The target is a transposase IS200-like domain-containing protein from Chloroflexota.

Target sequence: MARRNISFLPNQYYHVYNRGANRADIFRNDKDYVFLLKQVKEHLEEYAITVIAYCLMSNHYHFLLRQNAEAKINDFMQKVFFIYSSSFNTIHNRSGTLFEGPFRAIWVDKTEYALHVCRYIHRNPLEAKMVIRPEQWHYSNYQEFIGMRNGTLVDRDFVNQHFASPKAYEDFVMNYVPPEKTQKVLRHYLFLD

Starting minibinder sequence: SEADRRRLQDLRHQLMLAVLRADALSDVMAANGDRSPESVAELARISAEIARLAAQYEEVLRR

A model of the two together, with the target as the first chain:
């Protein structure tokens, strides 16, 4: 990609995602999930990245990130996922590429759209039928949004600015009725199915 | 080709934004009890845009 075509602008929101090569699991146990989240947390400040929302599924991940300094998302993602992939391969006695290819990124150009991306991300385990309520999936920050957990991979100012209460966010997520076919389109073109 | 790869990425971006617009409108309609013909027509227009973009995406994949 040409340098001029990278559109990672400061104070803008980006939905980033990737999937395991051949749809393989990228997390095999709880320690794998925790290790990735640790690497994310340890590198946010260095790259001036804020995590708004995340969900780690067994074979793919989603983040909504805010970039606080120009052109740092690529470096952040490369650093974190190189460390993760190397560790995963060593721990699980595996070789070869863990991810299908470079991560995908979508610029979310309005804050109001970022709210809907948060909902999409937090609903992922529900839509995959892994749980019947989003708080039952531990590897997202939905619990921070609704006040059930005190983790730091969340922007509490963002949450408080946009949702009057934890109950308001819970209702925003749980009362969602997608317009016809929108969920199928997202799943198909984001490589989830 | 490089052009096709850029086109597919652009189409995915446009699809995601169109879906987000549909979701936003649907939420506002539900919150306000708005079932007016104007709002229903706008949601239909966005749904048609999604279908058009998906067809373009499939066409580029076949190339």
């Amino acid at each position: 990609m040409a340098r001029r075509n990278i559109s990672f602008l400061p104070n803008q929101y980006y939905h980033v995602y990737n999937r395991g090569a051949n749809r393989a699991d990228i997390f095999r146990n709880d320690k794998d999930y925790v290790f990735l989240l640790k690497q994310v947390k340890e590198h946010l400040e260095e790259y001036a990245i804020t995590v708004i929302a995340y969900c780690l599924m067994s074979n793919h991940y989603h983040f909504l990130l805010r970039q606080n300094a120009e052109a740092k998302i690529n470096d952040f993602m490369q650093k974190v996922f190189f460390i993760y992939s190397s560790s995963f391969n060593t721990i699980h006695n595996r070789s070869g590429t863990l991810f299908e290819g470079p991560f995908r990124a979508i610029w979310v150009d309005k804050t109001e759209y970022a709210l809907h991306v948060c909902r999409y991300i937090h609903r992922n385990p529900l839509e995959a039928k892994m749980v019947i309520r989003p708080e039952q999936w531990h590897y997202s920050n939905y619990q921070e949004f609704i006040g059930m957990r005190n983790g730091t991979l969340v922007d509490r100012d963002f949450v408080n600015q946009h949702f009057a209460s934890p109950k308001a966010y819970e209702d925003f997520v749980m009362n969602y009725v997608p317009p016809e076919k929108t969920q199928k389109v997202l799943r198909h073109y984001l490589f989830l199915d | 080709s490089e052009a096709d790869r850029r086109r597919l990425q652009d189409l995915r971006h446009q699809l995601m934004l169109a879906v987000l617009r549909a979701d936003a409108l649907s939420d506002v309609m539900a919150a306000n009890g708005d079932r007016s013909p104007e709002s229903v027509a706008e949601l239909a227009r966005i749904s048609a845009e999604i279908a058009r973009l998906a067809a373009q995406y499939e066409e580029v994949l076949r190339r």

None of these binders has been made or tested; all structures and effects on binding are computed predictions.

## Mutant 1: Q9E

Problem: Binder Q9, in the first helix, has no lasting contact with the target. What happens when Q9E gives it a negative charge?

Solution: The mutant ranks about the same, so the starting design stays. E9 only grazes target R3, probably too lightly for the opposite charges to matter.

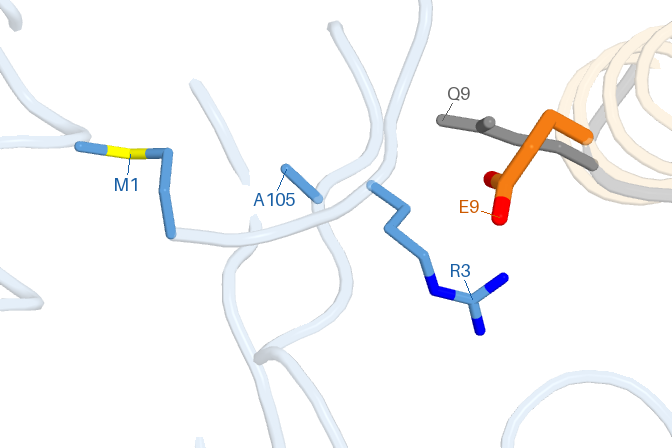
Q9E near target R3 and A105, with the old side chain gray, the new one orange and target residues blue. Throughout, dashed lines are the polar contacts of just the one model drawn; the text counts only contacts that most of the models share.

## Mutant 2: L15E

Problem: Binder L15 rests against target Y189. How does the design fare with L15E?

Solution: The modelled interaction gets weaker, and leucine stays. The mutant cannot be placed reliably, so its contacts are unknown. A charged carboxylate is probably a poor substitute for a hydrocarbon beside an aromatic ring.

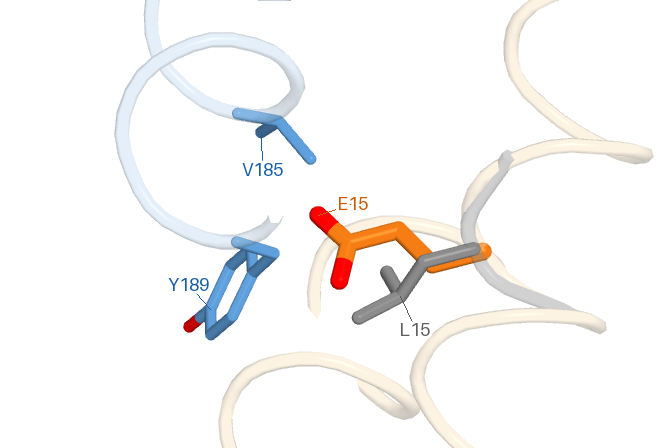
L15E laid onto the earlier design's pose, with target V185 and Y189.

## Mutant 3: D27F

Problem: Binder D27 touches and hydrogen-bonds to target H116, and forms a salt bridge with target R119. What does an aromatic ring do here, in D27F?

Solution: The ranking hardly moves, and the swap is not kept. Phenylalanine cannot make those polar bonds, which suggests they are dispensable, but the mutant's pose is too uncertain to explain the result.

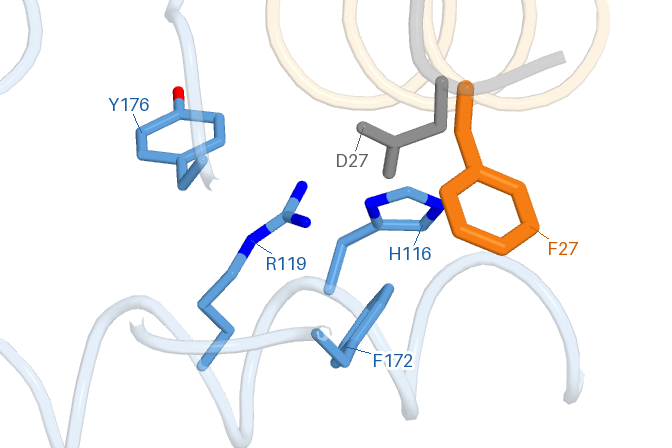
D27F with target H116, R119, F172 and Y176.

## Mutant 4: A24H

Problem: The small binder residue A24 touches target H116. What follows when A24H puts a polar ring there?

Solution: The swap is predicted to improve binding, giving a new best design so far. H24 lies against target E112 and Y113. Target Y120 gains a contact with binder L20 and a hydrogen bond with binder D23, while binder S26 leaves target P179. Histidine probably reaches surface that alanine cannot, and may settle the helix closer to Y120.

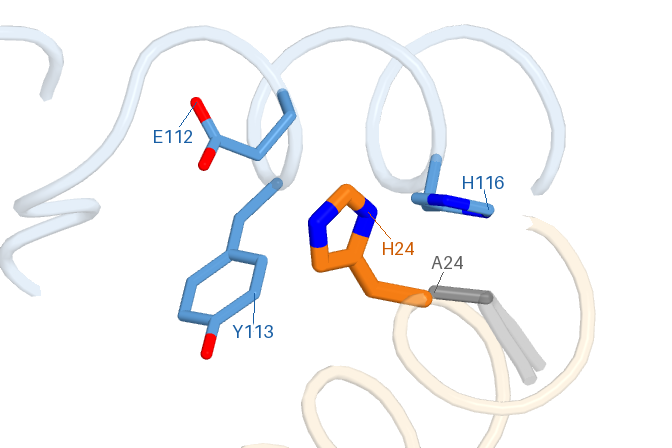
A24H with target E112, Y113 and H116.

## Mutant 5: M16F and P37A

Problem: Binder M16 now leans on target Y120, while binder P37, in the second helix, has no regular target partner. What do M16F and P37A do together?

Solution: Predicted binding is essentially unchanged, and neither is kept. F16 sits among target I106, V117, Y120 and L190, and A37 stays out of the interface. This hydrophobic patch seems to accept a ring, though the swaps cannot be judged separately.

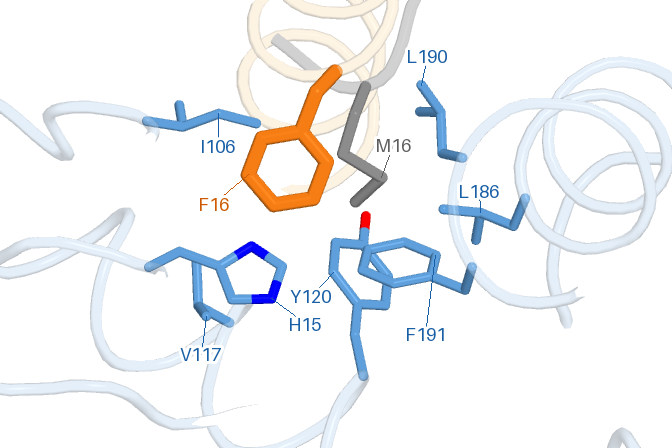
M16F among target residues including I106, V117, Y120 and L190.

## Mutant 6: H24Y

Problem: Binder H24 meets target E112 and Y113. How does the larger ring of H24Y compare?

Solution: It ranks worse, so histidine remains. No dependable pose emerges to show why, though tyrosine may be too bulky for the site.

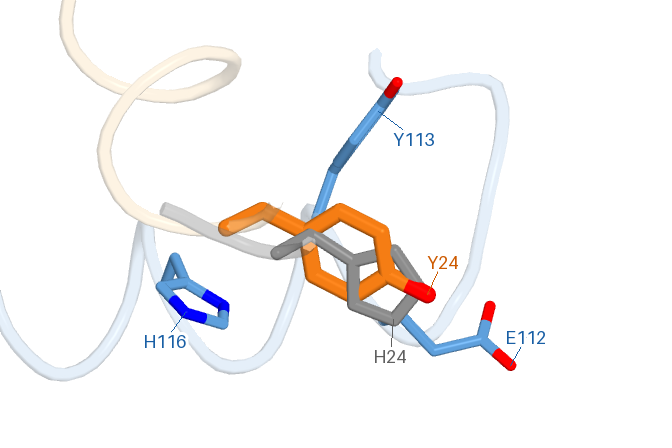
H24Y beside target E112, Y113 and H116.

## Mutant 7: I50L

Problem: From the second helix, binder I50 just brushes target K181 and T182. What comes of moving its branch point with I50L?

Solution: The two designs rank about level, and isoleucine stays. L50 contacts target V185, and binder H24 gains a hydrogen bond to target H116. Either hydrophobic side chain seems adequate here.

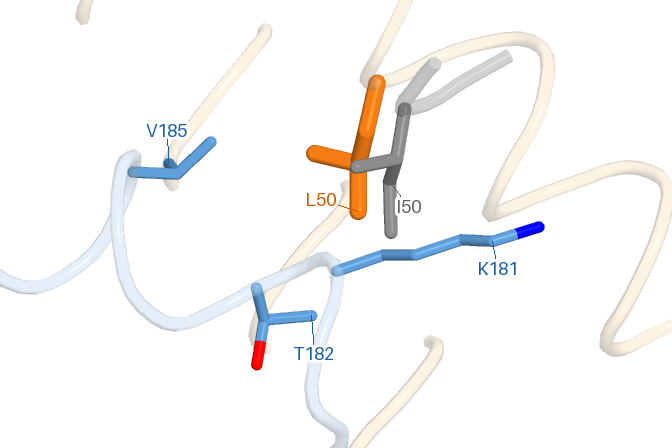
I50L with target K181, T182 and V185.

## Mutant 8: H13Q

Problem: Binder H13 sits against I106, in a strand of the target. What is the effect of H13Q?

Solution: By the model, this mutant is more likely to bind, and it becomes the best design so far. Q13 touches target I106 and W107 and hydrogen-bonds to the W107 backbone. Binder H24 also gains contact and a hydrogen bond with target H116. A flexible amide plausibly suits the strand's exposed backbone better than a ring does.

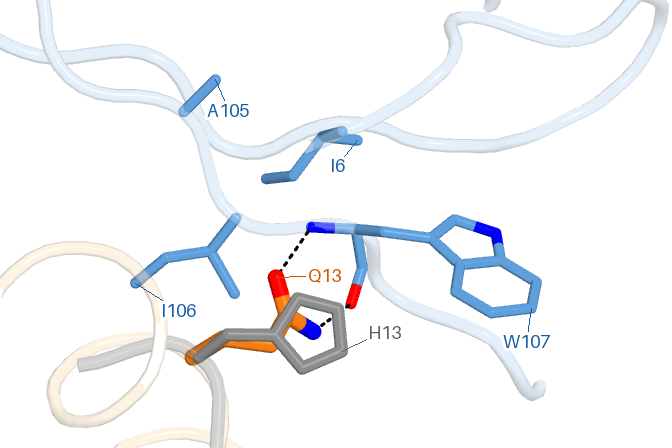
H13Q near target I106 and W107, with the old binder laid onto the new pose.

## Mutant 9: R21H and E58A

Problem: Binder R21 lies along target Y113, and binder E58 hydrogen-bonds to target H188 and Y189 from the second helix. Where do R21H and E58A leave the design?

Solution: Together they are predicted to impair binding, and both are dropped. The binder takes a different pose, with H21 against target I106 and A58 lacking a lasting partner. The original residues may help orient the helices, but either swap could be responsible.

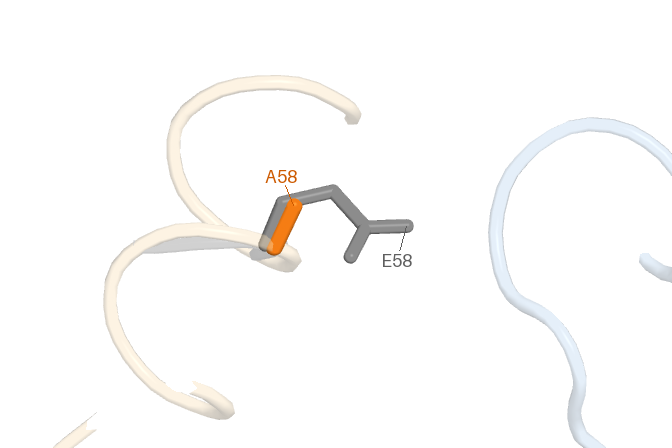
E58A with the old binder laid onto the new pose and no target residue near enough to draw.

## Mutant 10: V19N and R21Y

Problem: Binder V19 nestles among T182, V185 and L186 of a target helix, and binder R21 touches target Y113. What happens with V19N and R21Y?

Solution: The modelled interaction gets far weaker, and neither swap is kept. There is no trustworthy pose to inspect. Burying a polar amide in a largely hydrophobic site is a plausible cost, though R21Y may contribute.

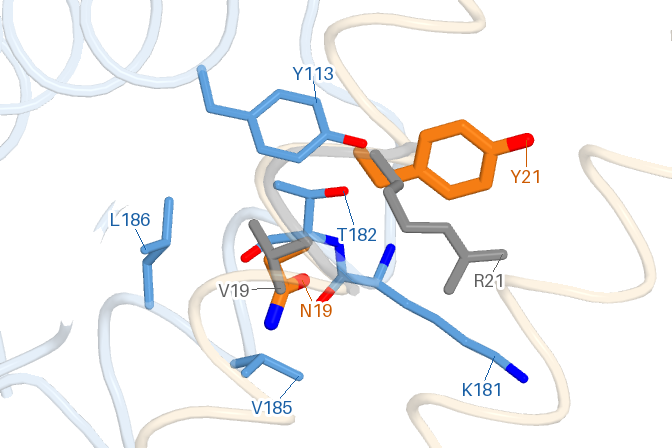
V19N and R21Y laid onto the earlier design's pose, near target Y113, T182, V185 and L186.

## Mutant 11: Q13D

Problem: Binder Q13 contacts target I106 and W107 and bonds to the latter's backbone. How does a shorter, acidic side chain fare in Q13D?

Solution: The mutant ranks worse, so glutamine stays. The pose shifts, and D13 still touches target I106 but trades W107 for a hydrogen bond to target Y17 and a salt bridge to target R104. Binder D10 also pairs with R104, while binder M16 loses target L190. The new charge pairs apparently do not repay what is lost.

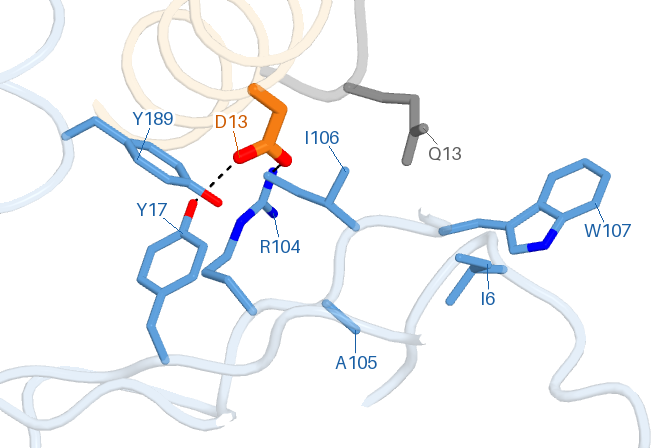
Q13D with target Y17, R104, I106 and W107.

## Mutant 12: A54S

Problem: Binder A54, in the second helix, touches target Y189. What does adding a hydroxyl through A54S do?

Solution: The modelled interaction gets stronger, and S54 joins the best design so far. Yet serine only skims target V185, and binder M16 loses target L190, binder L20 loses target H116, and binder E58 loses its hydrogen bond to target H188. The contacts do not explain the gain.

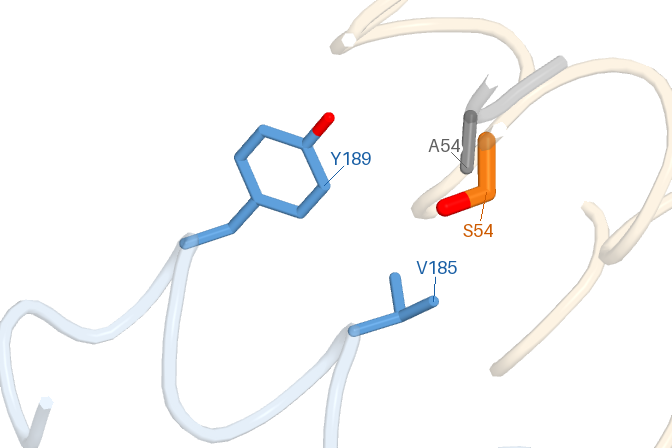
A54S with target V185 and Y189.

## Mutant 13: D23A

Problem: Binder D23 rests on target Y176 and hydrogen-bonds to it and to target Y120. What results from trimming it with D23A?

Solution: Binding becomes less likely, by the model, and aspartate is retained. A23 makes only glancing contact with target H116, R119, Y120, Y176 and P179. Binder R12 and M16 pick up target L190, but this probably cannot replace a carboxylate accepting hydrogen bonds from the tyrosine hydroxyls.

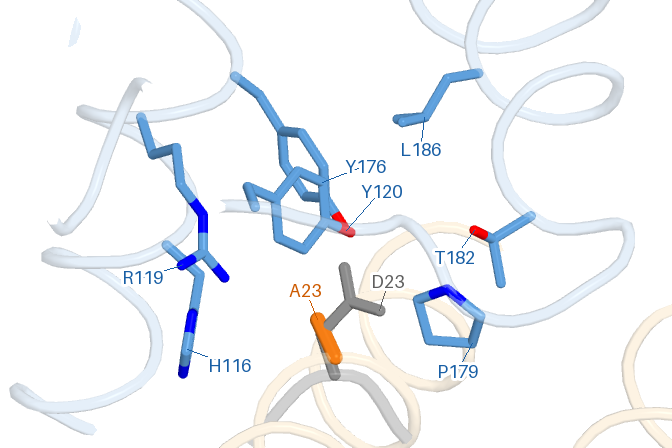
D23A with target H116, R119, Y120, Y176 and P179.

## Mutant 14: L15F and D23I

Problem: Binder L15 now touches target V185, and binder D23 bonds to target Y120 and Y176. How does the added hydrophobic bulk of L15F and D23I play out?

Solution: The pair ranks worse and is set aside. F15 meets target V185 and Y189, I23 meets target H116 and P179, and binder L20 loses target Y120. As with D23A, the missing bonds to the tyrosines are a likely cause; the effect of L15F alone is unknown.

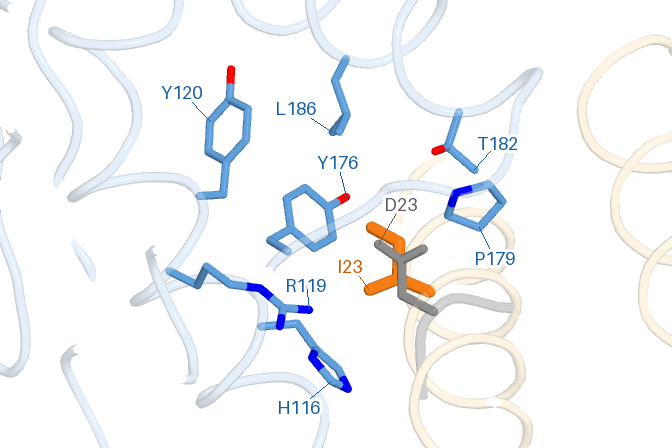
D23I with target H116, Y120, Y176 and P179.

## Mutant 15: H24R

Problem: Binder H24 touches target E112, Y113 and H116, with a hydrogen bond to the last. What does a long, positive side chain bring in H24R?

Solution: The swap is predicted to impair binding, so histidine stays. R24 keeps the same neighbors but loses the hydrogen bond and forms no salt bridge with E112. Taken with alanine and tyrosine, this suggests that the site prefers a compact polar ring.

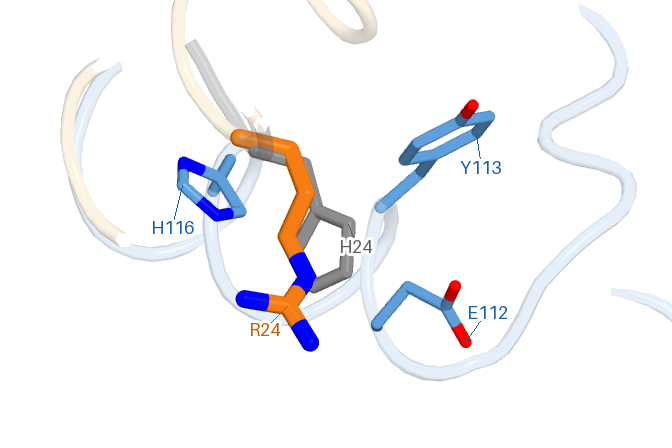
H24R next to target E112, Y113 and H116.

## Mutant 16: V19H

Problem: Binder V19 still sits among target T182, V185 and L186. How does the site respond to V19H?

Solution: The model makes this mutant far less likely to bind, and valine remains. H19 touches target T182 and L186, but both it and binder L15 lose target V185. A larger, polar side chain probably disrupts a snug hydrophobic fit, consistent with the mutant carrying V19N.

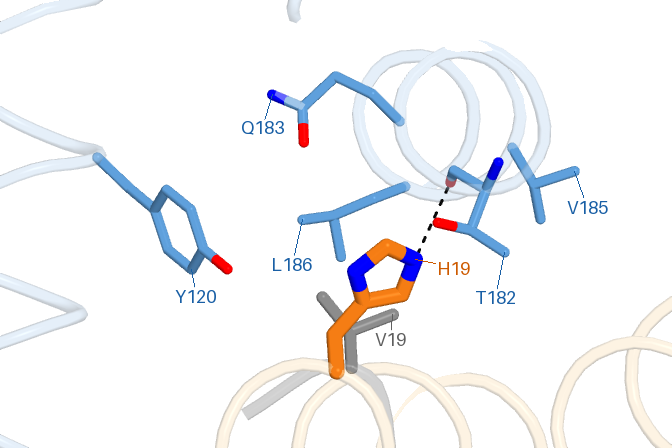
V19H with target Y120, T182, V185 and L186.

## Mutant 17: R12M and S54L

Problem: Binder R12 lies against target R104, which is also positive, and binder S54 lightly touches target V185. What do R12M and S54L do together?

Solution: The mutant ranks better, and both swaps are kept. M12 lies against target H188 and Y189, and L54 against target K184 and V185. Binder Q9, V19 and L20 gain target R104, Y120 and H116 respectively, while binder Q13 loses target W107 and V19 loses target L186. Relief of charge repulsion and broader hydrophobic contact are both plausible reasons, and neither swap can be credited alone.

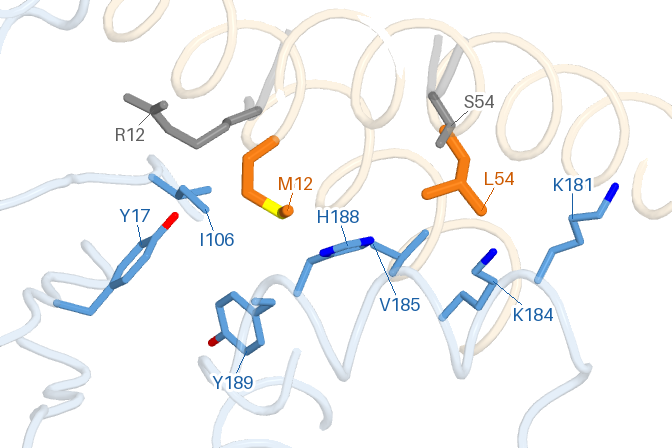
R12M and S54L with target K184, V185, H188 and Y189.

## What the target wants

Mutant 17 is the best design overall. It carries R12M, H13Q, A24H and A54L, and ranks far better than the start.

Final sequence: SEADRRRLQDLMQQLMLAVLRADHLSDVMAANGDRSPESVAELARISAEIARLLAQYEEVLRR

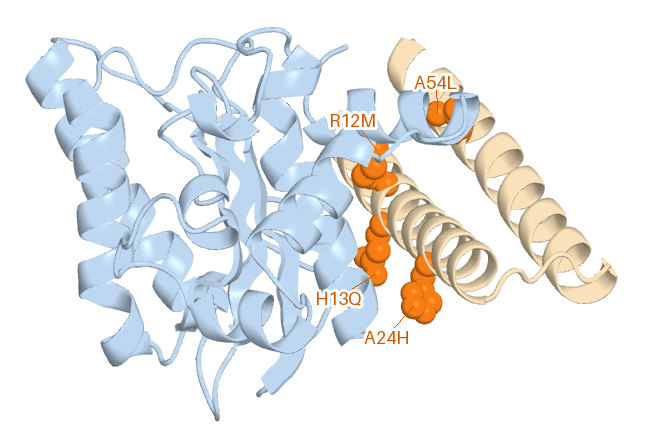
The whole final complex, with the target pale blue, the binder pale orange and side chains that differ from the start as orange spheres.

The predictions favor a first helix with a hydrophobic center. Binder L15, M16, V19 and L20 cover a surface that includes target I106, V117, Y120 and V185. Position 19 looks the least forgiving: it favors small, nonpolar valine, and both mutants with a polar residue there rank far worse. Position 15 favors leucine over glutamate, while position 16 seems to tolerate an aromatic ring.

Around that center, the predictions favor particular polar side chains on the binder. Aspartate at 23 bonds to target Y120 and Y176, which nonpolar replacements cannot do. Histidine at 24 ranks above alanine, tyrosine and arginine. Glutamine at 13 ranks above histidine and aspartate, although its bond to the target backbone is absent from the final model.

Methionine at binder position 12 and leucine at 54 are favored as a pair, facing the target helix that carries K184 to Y189. The swaps tried at binder positions 9, 27 and 50 make little difference. The predictions argue against putting charge or polar bulk in the hydrophobic center, removing the carboxylate of binder D23, or combining R21H with E58A.